Biochemist: The target is a bacterial DUF4313 domain-containing protein: MKKHLEMESRFSGKVTLELEINSYMDNNRLYIGLVEVGGEYPEPFADLTVNISAPCPDYCGYVDTNNCPELEGFIEKHGLGEFTGLMGGSGFCSYPLYLFNPEKLREAAPEDMELFERTVMGITPERQKEERRAL

The starting binder is a nanobody: QLQLVETGGGLVKPGGSLRLSCVVSGFTVSDNFMAWVRQAPGKELEWVSSILGKFGLTYYEDSVKGRFTISTDNAKNTLYLQMSSLKPEDTAVYYCARENLYDSDDPYDHWGQGTQVTVSS

The two are predicted to dock like this:
Amino acid sequence: MKKHLEMESRFSGKVTLELEINSYMDNNRLYIGLVEVGGEYPEPFADLTVNISAPCPDYCGYVDTNNCPELEGFIEKHGLGEFTGLMGGSGFCSYPLYLFNPEKLREAAPEDMELFERTVMGITPERQKEERRAL
Amino acid sequence: QLQLVETGGGLVKPGGSLRLSCVVSGFTVSDNFMAWVRQAPGKELEWVSSILGKFGLTYYEDSVKGRFTISTDNAKNTLYLQMSSLKPEDTAVYYCARENLYDSDDPYDHWGQGTQVTVSS
């Protein structure tokens, strides 16, 4: 069951959102979208991430602040990730690079994250044991 | 003026260890994605490892995982690559580089001169 996450939208006031987590088709990077819930049916609200050519490590994402400046506040409010201090660019636009918290993403969208981690990132039970041992 | 200077290369037998250093001036190492990239004779550049030191985020190419450790020292503004269990396939010139986060044909915007690592019986 996806978590309901509230955001104060400059256009719509308070909105209730769910995360949609998937991968970008061309490079398999983390995609996070926002879906507005509470009406008759869910409606796309915004893309949280943007897919630019700059380097983007695992569990990181460039945040689409050019289209929705409130996204940084939303990420911070819900503990979804942390600003790295780095900006990446595409054309005339710059985007903040965030390190997302996988535990918080799994809490918010457990089925989406399980599929993303298993199929896109190659995380299997055996690989997960190895990573935990290294920590 | 940005400057990256690698040291620590040399000749080592298989199974041996080396520590590469990259002293950086002109920017703060731990505030940037830094990388080690290598080029064996007659081959293309190959990414080895990257680090964002501020967050302790480290990434490794599969063939070096468990053998190489990337790290930074903020006080010395220096990037390191600790290499162990070295193999002849690791023979290459190793470069310290800063990852480019903006649109470019070049994935790295600043490079060092490189340091030669030779792994040979």

Every structure and binding effect here is a prediction, not a measurement. Numbering sequentially along each chain, what happens with the binder mutations L101->F, Y102->D and Y108->F?

Structural biologist: The variant ranks lower. In the starting CDR3 loop, L101 rests against target P55 and L86, Y102 lies on target G88 and G89 and hydrogen-bonds to S94, and Y108 has no steady partner. The variant has no reliable pose, so I cannot single out a cause.

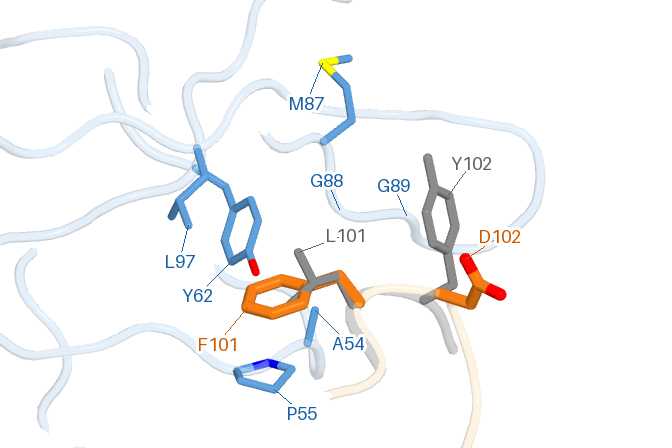
L101->F and Y102->D overlaid on the earlier pose near target P55 and G89, with old side chains gray, new ones orange and target residues blue. Only one of the repeated predictions is pictured each time, with dashes for its possible hydrogen bonds; the text goes by what most predictions agree on, which may be fewer bonds.

Biochemist: What about N32->D, L57->R and D103->N?

Structural biologist: Predicted affinity decreases sharply. Originally, binder N32 grazes target L86, binder L57 meets target L99, and binder D103 hydrogen-bonds to target S53 and G89. All three mutations alter charge, but their effects cannot be separated, and the variant's placement is uncertain.

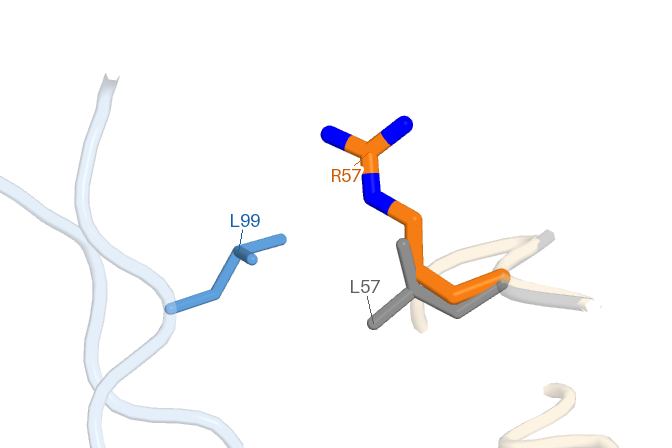
L57->R overlaid on the earlier pose beside target L99.

Biochemist: And F33->W alone?

Structural biologist: It comes out far behind in the prediction. F33, in CDR1, sits against a hydrophobic patch of target P57, L86 and L97. Tryptophan may be too bulky there, though no dependable pose emerges to show it.

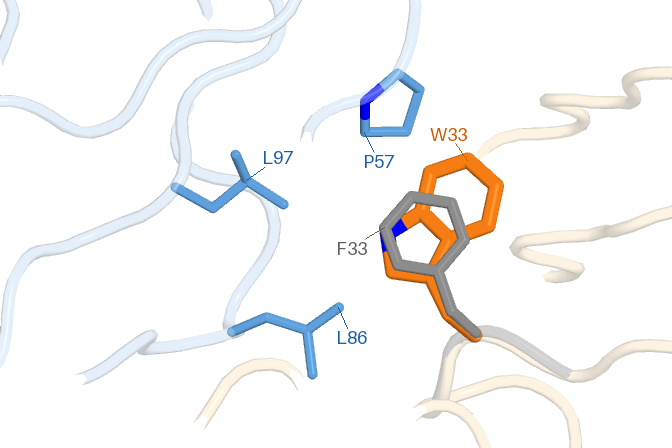
F33->W overlaid on the earlier pose near target P57, L86 and L97.

Biochemist: How does L101->F do by itself?

Structural biologist: It ranks lower, so the start remains the working design. Besides its hydrophobic contacts, binder L101 forms a backbone hydrogen bond with target G89. With phenylalanine the binder has no clear placement, suggesting that the ring fits poorly in these surroundings.

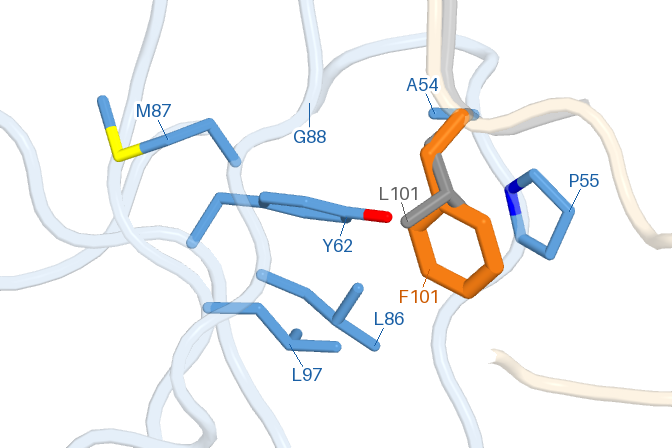
L101->F overlaid on the earlier pose near target P55, L86 and L97.

Biochemist: Suppose F33->L, N100->S and L101->F come together.

Structural biologist: That ranks higher and becomes the working design. The pose shifts, and binder L33 keeps target P57 while trading L86 and L97 for P55. Binder S100 only brushes target P55, as asparagine did, and F101 retains target P55, L86 and the bond to G89. Since L101->F alone falls behind, smaller neighbours may be making room for the ring.

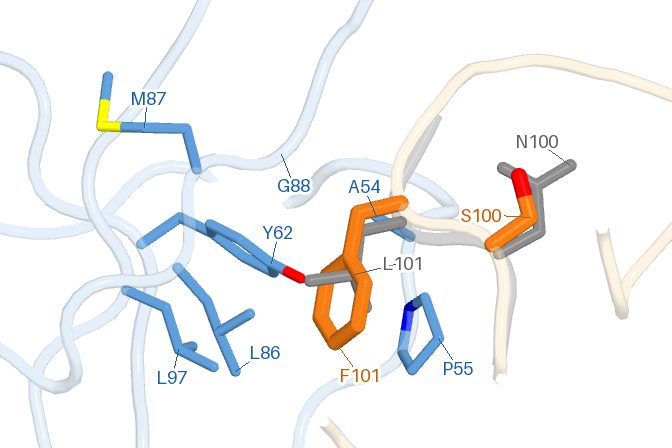
L101->F and N100->S near target P55 and L86.

Biochemist: What does L57->E do on that background?

Structural biologist: Predicted affinity increases, and the mutation is carried forward. This CDR2 residue still lies against target L99, plausibly through glutamate's methylene groups. As the pose adjusts, binder K54 gains target T84 and a hydrogen bond to the F83 backbone, and binder F101 reaches target L97. Binder L52 loses target L86, and D103 its bond to target S53. The benefit may come from this repositioning.

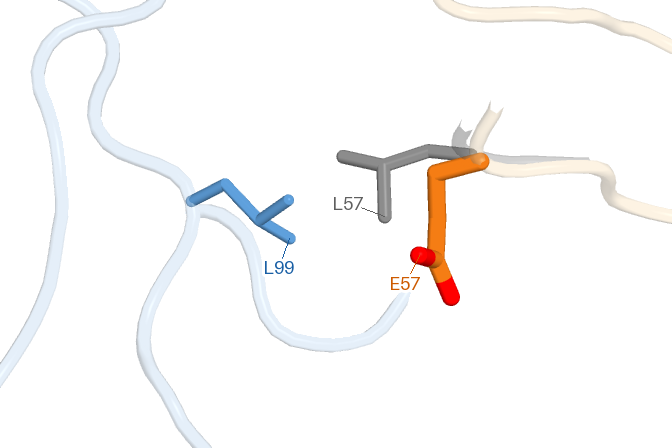
L57->E beside target L99, with the old binder overlaid on the new pose.

Biochemist: How about D106->L with Y108->F?

Structural biologist: The pair ranks much lower, with no convincing pose. Neither original CDR3 residue touches the target consistently, so the contacts do not explain the loss.

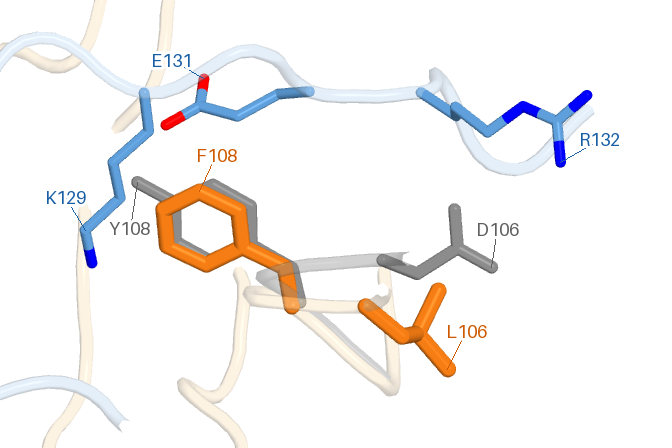
D106->L and Y108->F overlaid on the earlier pose near target K129, E131 and R132.

Biochemist: What follows from Y102->N?

Structural biologist: A large decrease in predicted affinity. Binder Y102 lies on target G89, whereas asparagine meets target R29 in a shifted pose. Binder K54 loses target F83 and T84, and F101 loses its backbone bond to target G89. Losing those anchors probably outweighs the new contact.

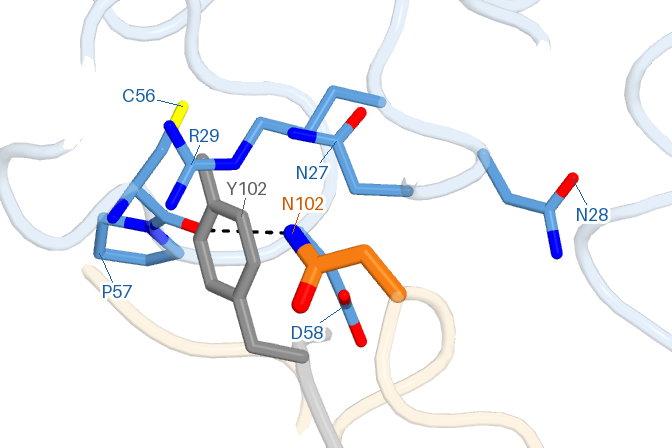
Y102->N near target N27, N28 and R29, with the old binder overlaid on the new pose.

Biochemist: And K54->Y, E99->W and F101->V?

Structural biologist: They come out far behind in the prediction, without a trustworthy pose. Tyrosine may forfeit the lysine's bond to target F83, and valine may cover less of target P55, L86 and L97. Binder E99 only skims target P55 beforehand. No single mutation can take the blame.

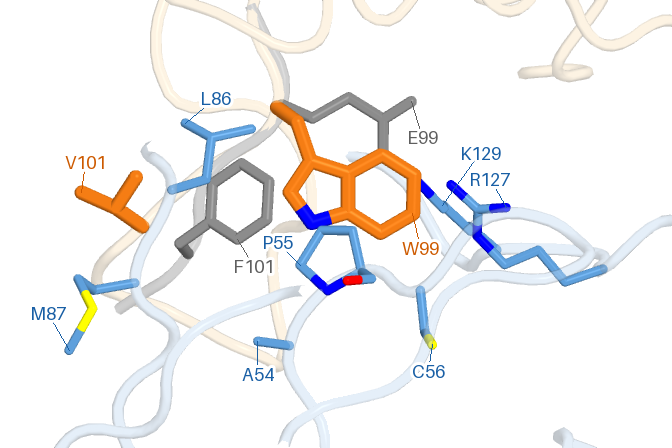
F101->V and E99->W overlaid on the earlier pose near target P55 and L86.

Biochemist: Does G53->A change anything?

Structural biologist: It ranks much lower, and the binding mode is unresolved. Binder G53 has no stable target contact to lose. Perhaps CDR2 needs a backbone conformation or tight turn that suits glycine, with no room for a methyl group.

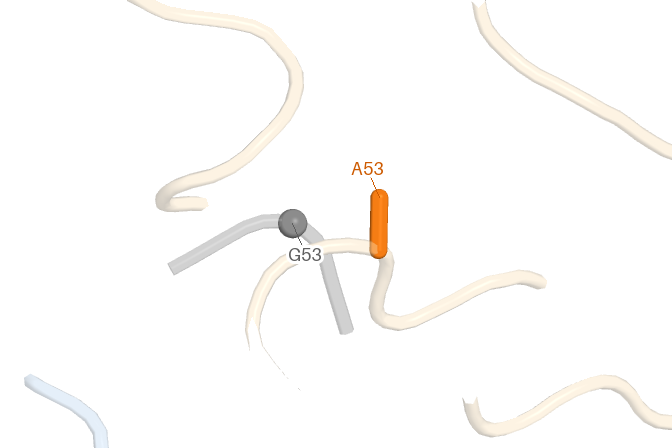
G53->A, with no target residue close enough to be drawn.

Biochemist: What about F55->L, S100->T and F101->I?

Structural biologist: Predicted affinity decreases greatly. In the working design, F55 covers target E82, T84 and L99, F101 covers target P55, L86 and L97, and S100 contributes little contact. Removing both rings plausibly costs buried surface, but the variant cannot be placed reliably.

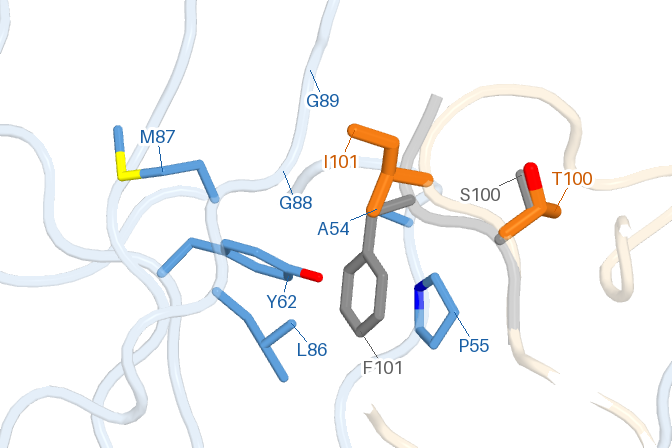
F101->I and S100->T overlaid on the earlier pose near target P55, L86 and G89.

Biochemist: How does Y102->R fare?

Structural biologist: It ranks far lower. A long, positive side chain replaces the tyrosine beside target G89. Its length or charge may be unsuitable, although there is no credible pose to tell which.

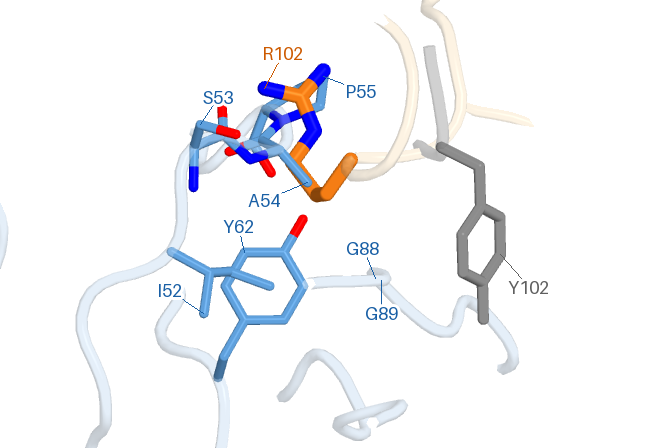
Y102->R overlaid on the earlier pose near target S53, G88 and G89.

Biochemist: And P107->N?

Structural biologist: That comes out far behind in the prediction, with no settled pose. Binder P107 makes no lasting target contact, so any explanation is indirect: proline's rigidity may help hold CDR3 in shape.

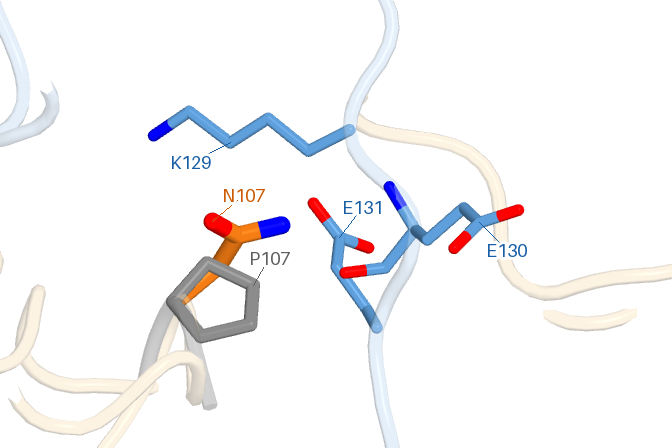
P107->N overlaid on the earlier pose near target K129, E130 and E131.

Biochemist: What happens with F101->L, Y102->T and Y108->W?

Structural biologist: The variant ranks lower. Binder L101 keeps target P55, L86 and the G89 bond but misses L97. Binder T102 only grazes target A54 and G89, and W108 finds no steady partner. The shifted pose also separates binder K54 from target T84 and brings binder K65 near target R127, both positive. Any of these could contribute.

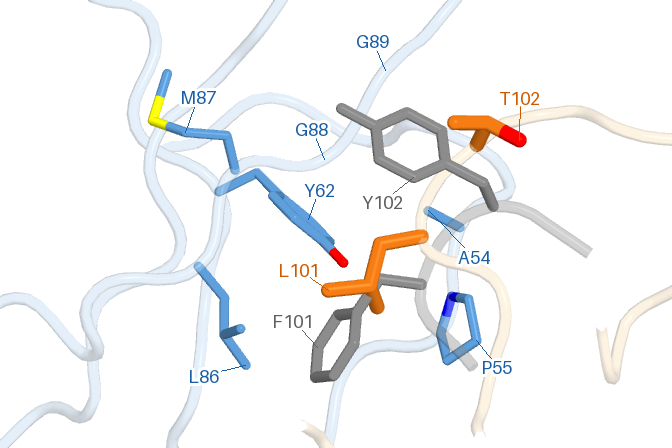
F101->L and Y102->T near target A54, P55, L86 and G89.

Biochemist: What does F101->I do alone?

Structural biologist: Predicted affinity decreases steeply, and no clear pose remains. Hydrophobicity alone seems insufficient here. Unlike leucine and phenylalanine, isoleucine branches right beside the backbone, which may hinder the fit against target P55 and L86 or the bond to G89.

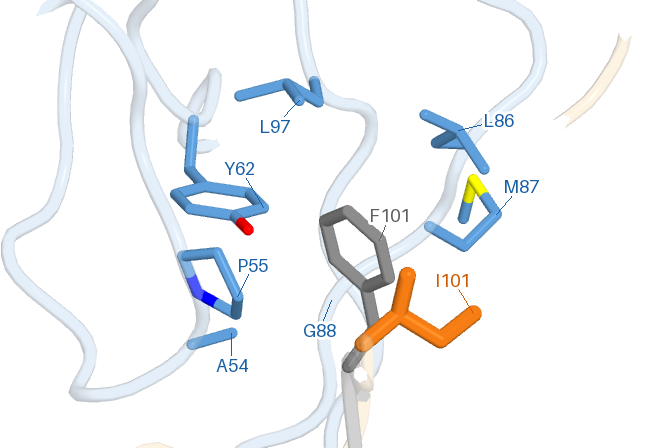
F101->I overlaid on the earlier pose near target P55, L86 and L97.

Biochemist: How about S100->R with Y108->I?

Structural biologist: They rank much lower, and the placement is uncertain. Binder S100 hardly reaches target P55 and Y108 has no regular partner, so lost contacts explain little. Arginine might crowd the loop, or isoleucine might reshape it.

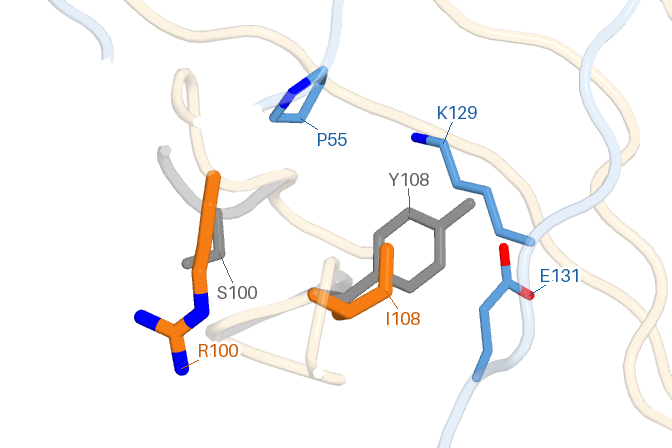
S100->R and Y108->I overlaid on the earlier pose near target P55, K129 and E131.

Biochemist: And N32->H, L33->F and Y102->D?

Structural biologist: This variant comes out far behind in the prediction and lacks a dependable pose. Beforehand, binder N32 brushes target L86, L33 meets target P57, and Y102 meets target G89. Pairing binder F33 with F101 again may cause crowding, though the other mutations could matter too.

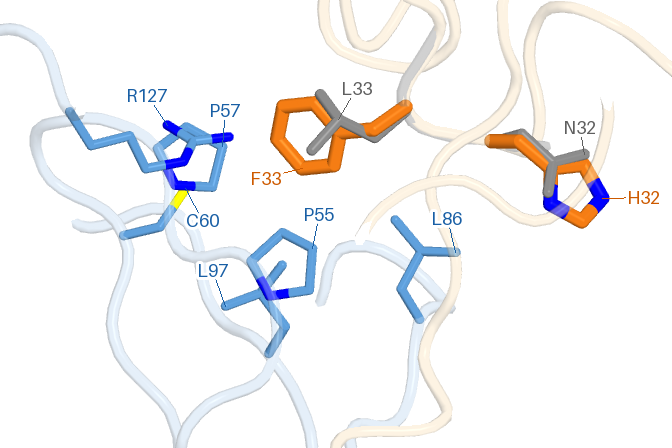
L33->F and N32->H overlaid on the earlier pose near target P57, L86 and L97.

Biochemist: What about E99->Y with Y102->D?

Structural biologist: Predicted affinity increases, making this the working design. Where binder E99 only skims target P55, tyrosine presses against P55 and L135, nonpolar partners suited to a ring. Binder D102 scarcely touches target G89. The pose shifts, giving binder D103 a hydrogen bond to the target G91 backbone, while F101 loses target L97. The tyrosine's packing is a plausible cause, but neither mutation is tested alone.

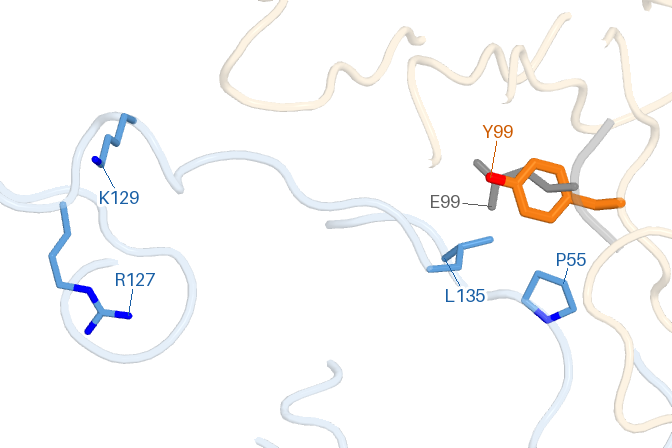
E99->Y near target P55 and L135.

Biochemist: Which design ranks highest overall?

Structural biologist: That one, far ahead of the start in the prediction and with a confidently modelled interface. It carries F33->L, L57->E, E99->Y, N100->S, L101->F and Y102->D: QLQLVETGGGLVKPGGSLRLSCVVSGFTVSDNLMAWVRQAPGKELEWVSSILGKFGETYYEDSVKGRFTISTDNAKNTLYLQMSSLKPEDTAVYYCARYSFDDSDDPYDHWGQGTQVTVSS

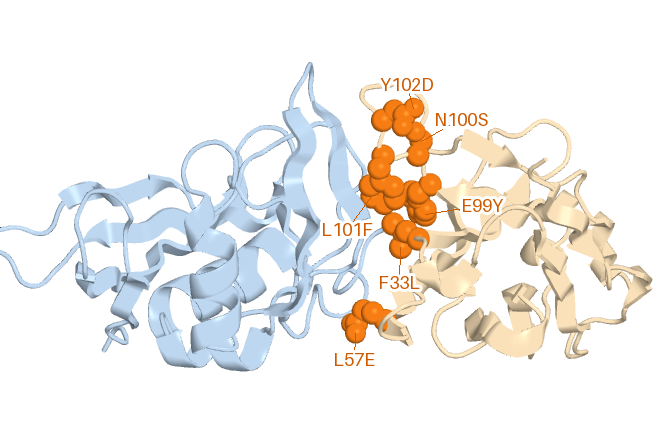
The final complex, with the target pale blue, the binder pale orange and side chains that differ from the start as orange spheres.

Biochemist: So what does this target want from a binder?

Structural biologist: The predictions favor well-fitted hydrophobic cover of target P55, P57 and L86, supplied by binder L33, Y99 and F101, with a small S100 alongside. CDR3 also hydrogen-bonds to the target backbone, through F101 to target G89 and D103 to target G91.

In CDR2, they favor glycine at 53, lysine at 54 for the target F83 backbone, and aromatic rings at 55 and 59, against target E82 to T84 and L99, and target P57 and D58, respectively. In the final model, acidic binder E57 and D62 form salt bridges with target R132 and R133, while framework W47 rests on target A134.

On the binder, they disfavor tryptophan at 33, phenylalanine at both 33 and 101, branching beside the backbone at 101, and the mutations G53->A and P107->N, even though those residues lack steady contacts. Position 102 needs care: asparagine and arginine rank far lower, and aspartate comes out ahead in the prediction only alongside Y99.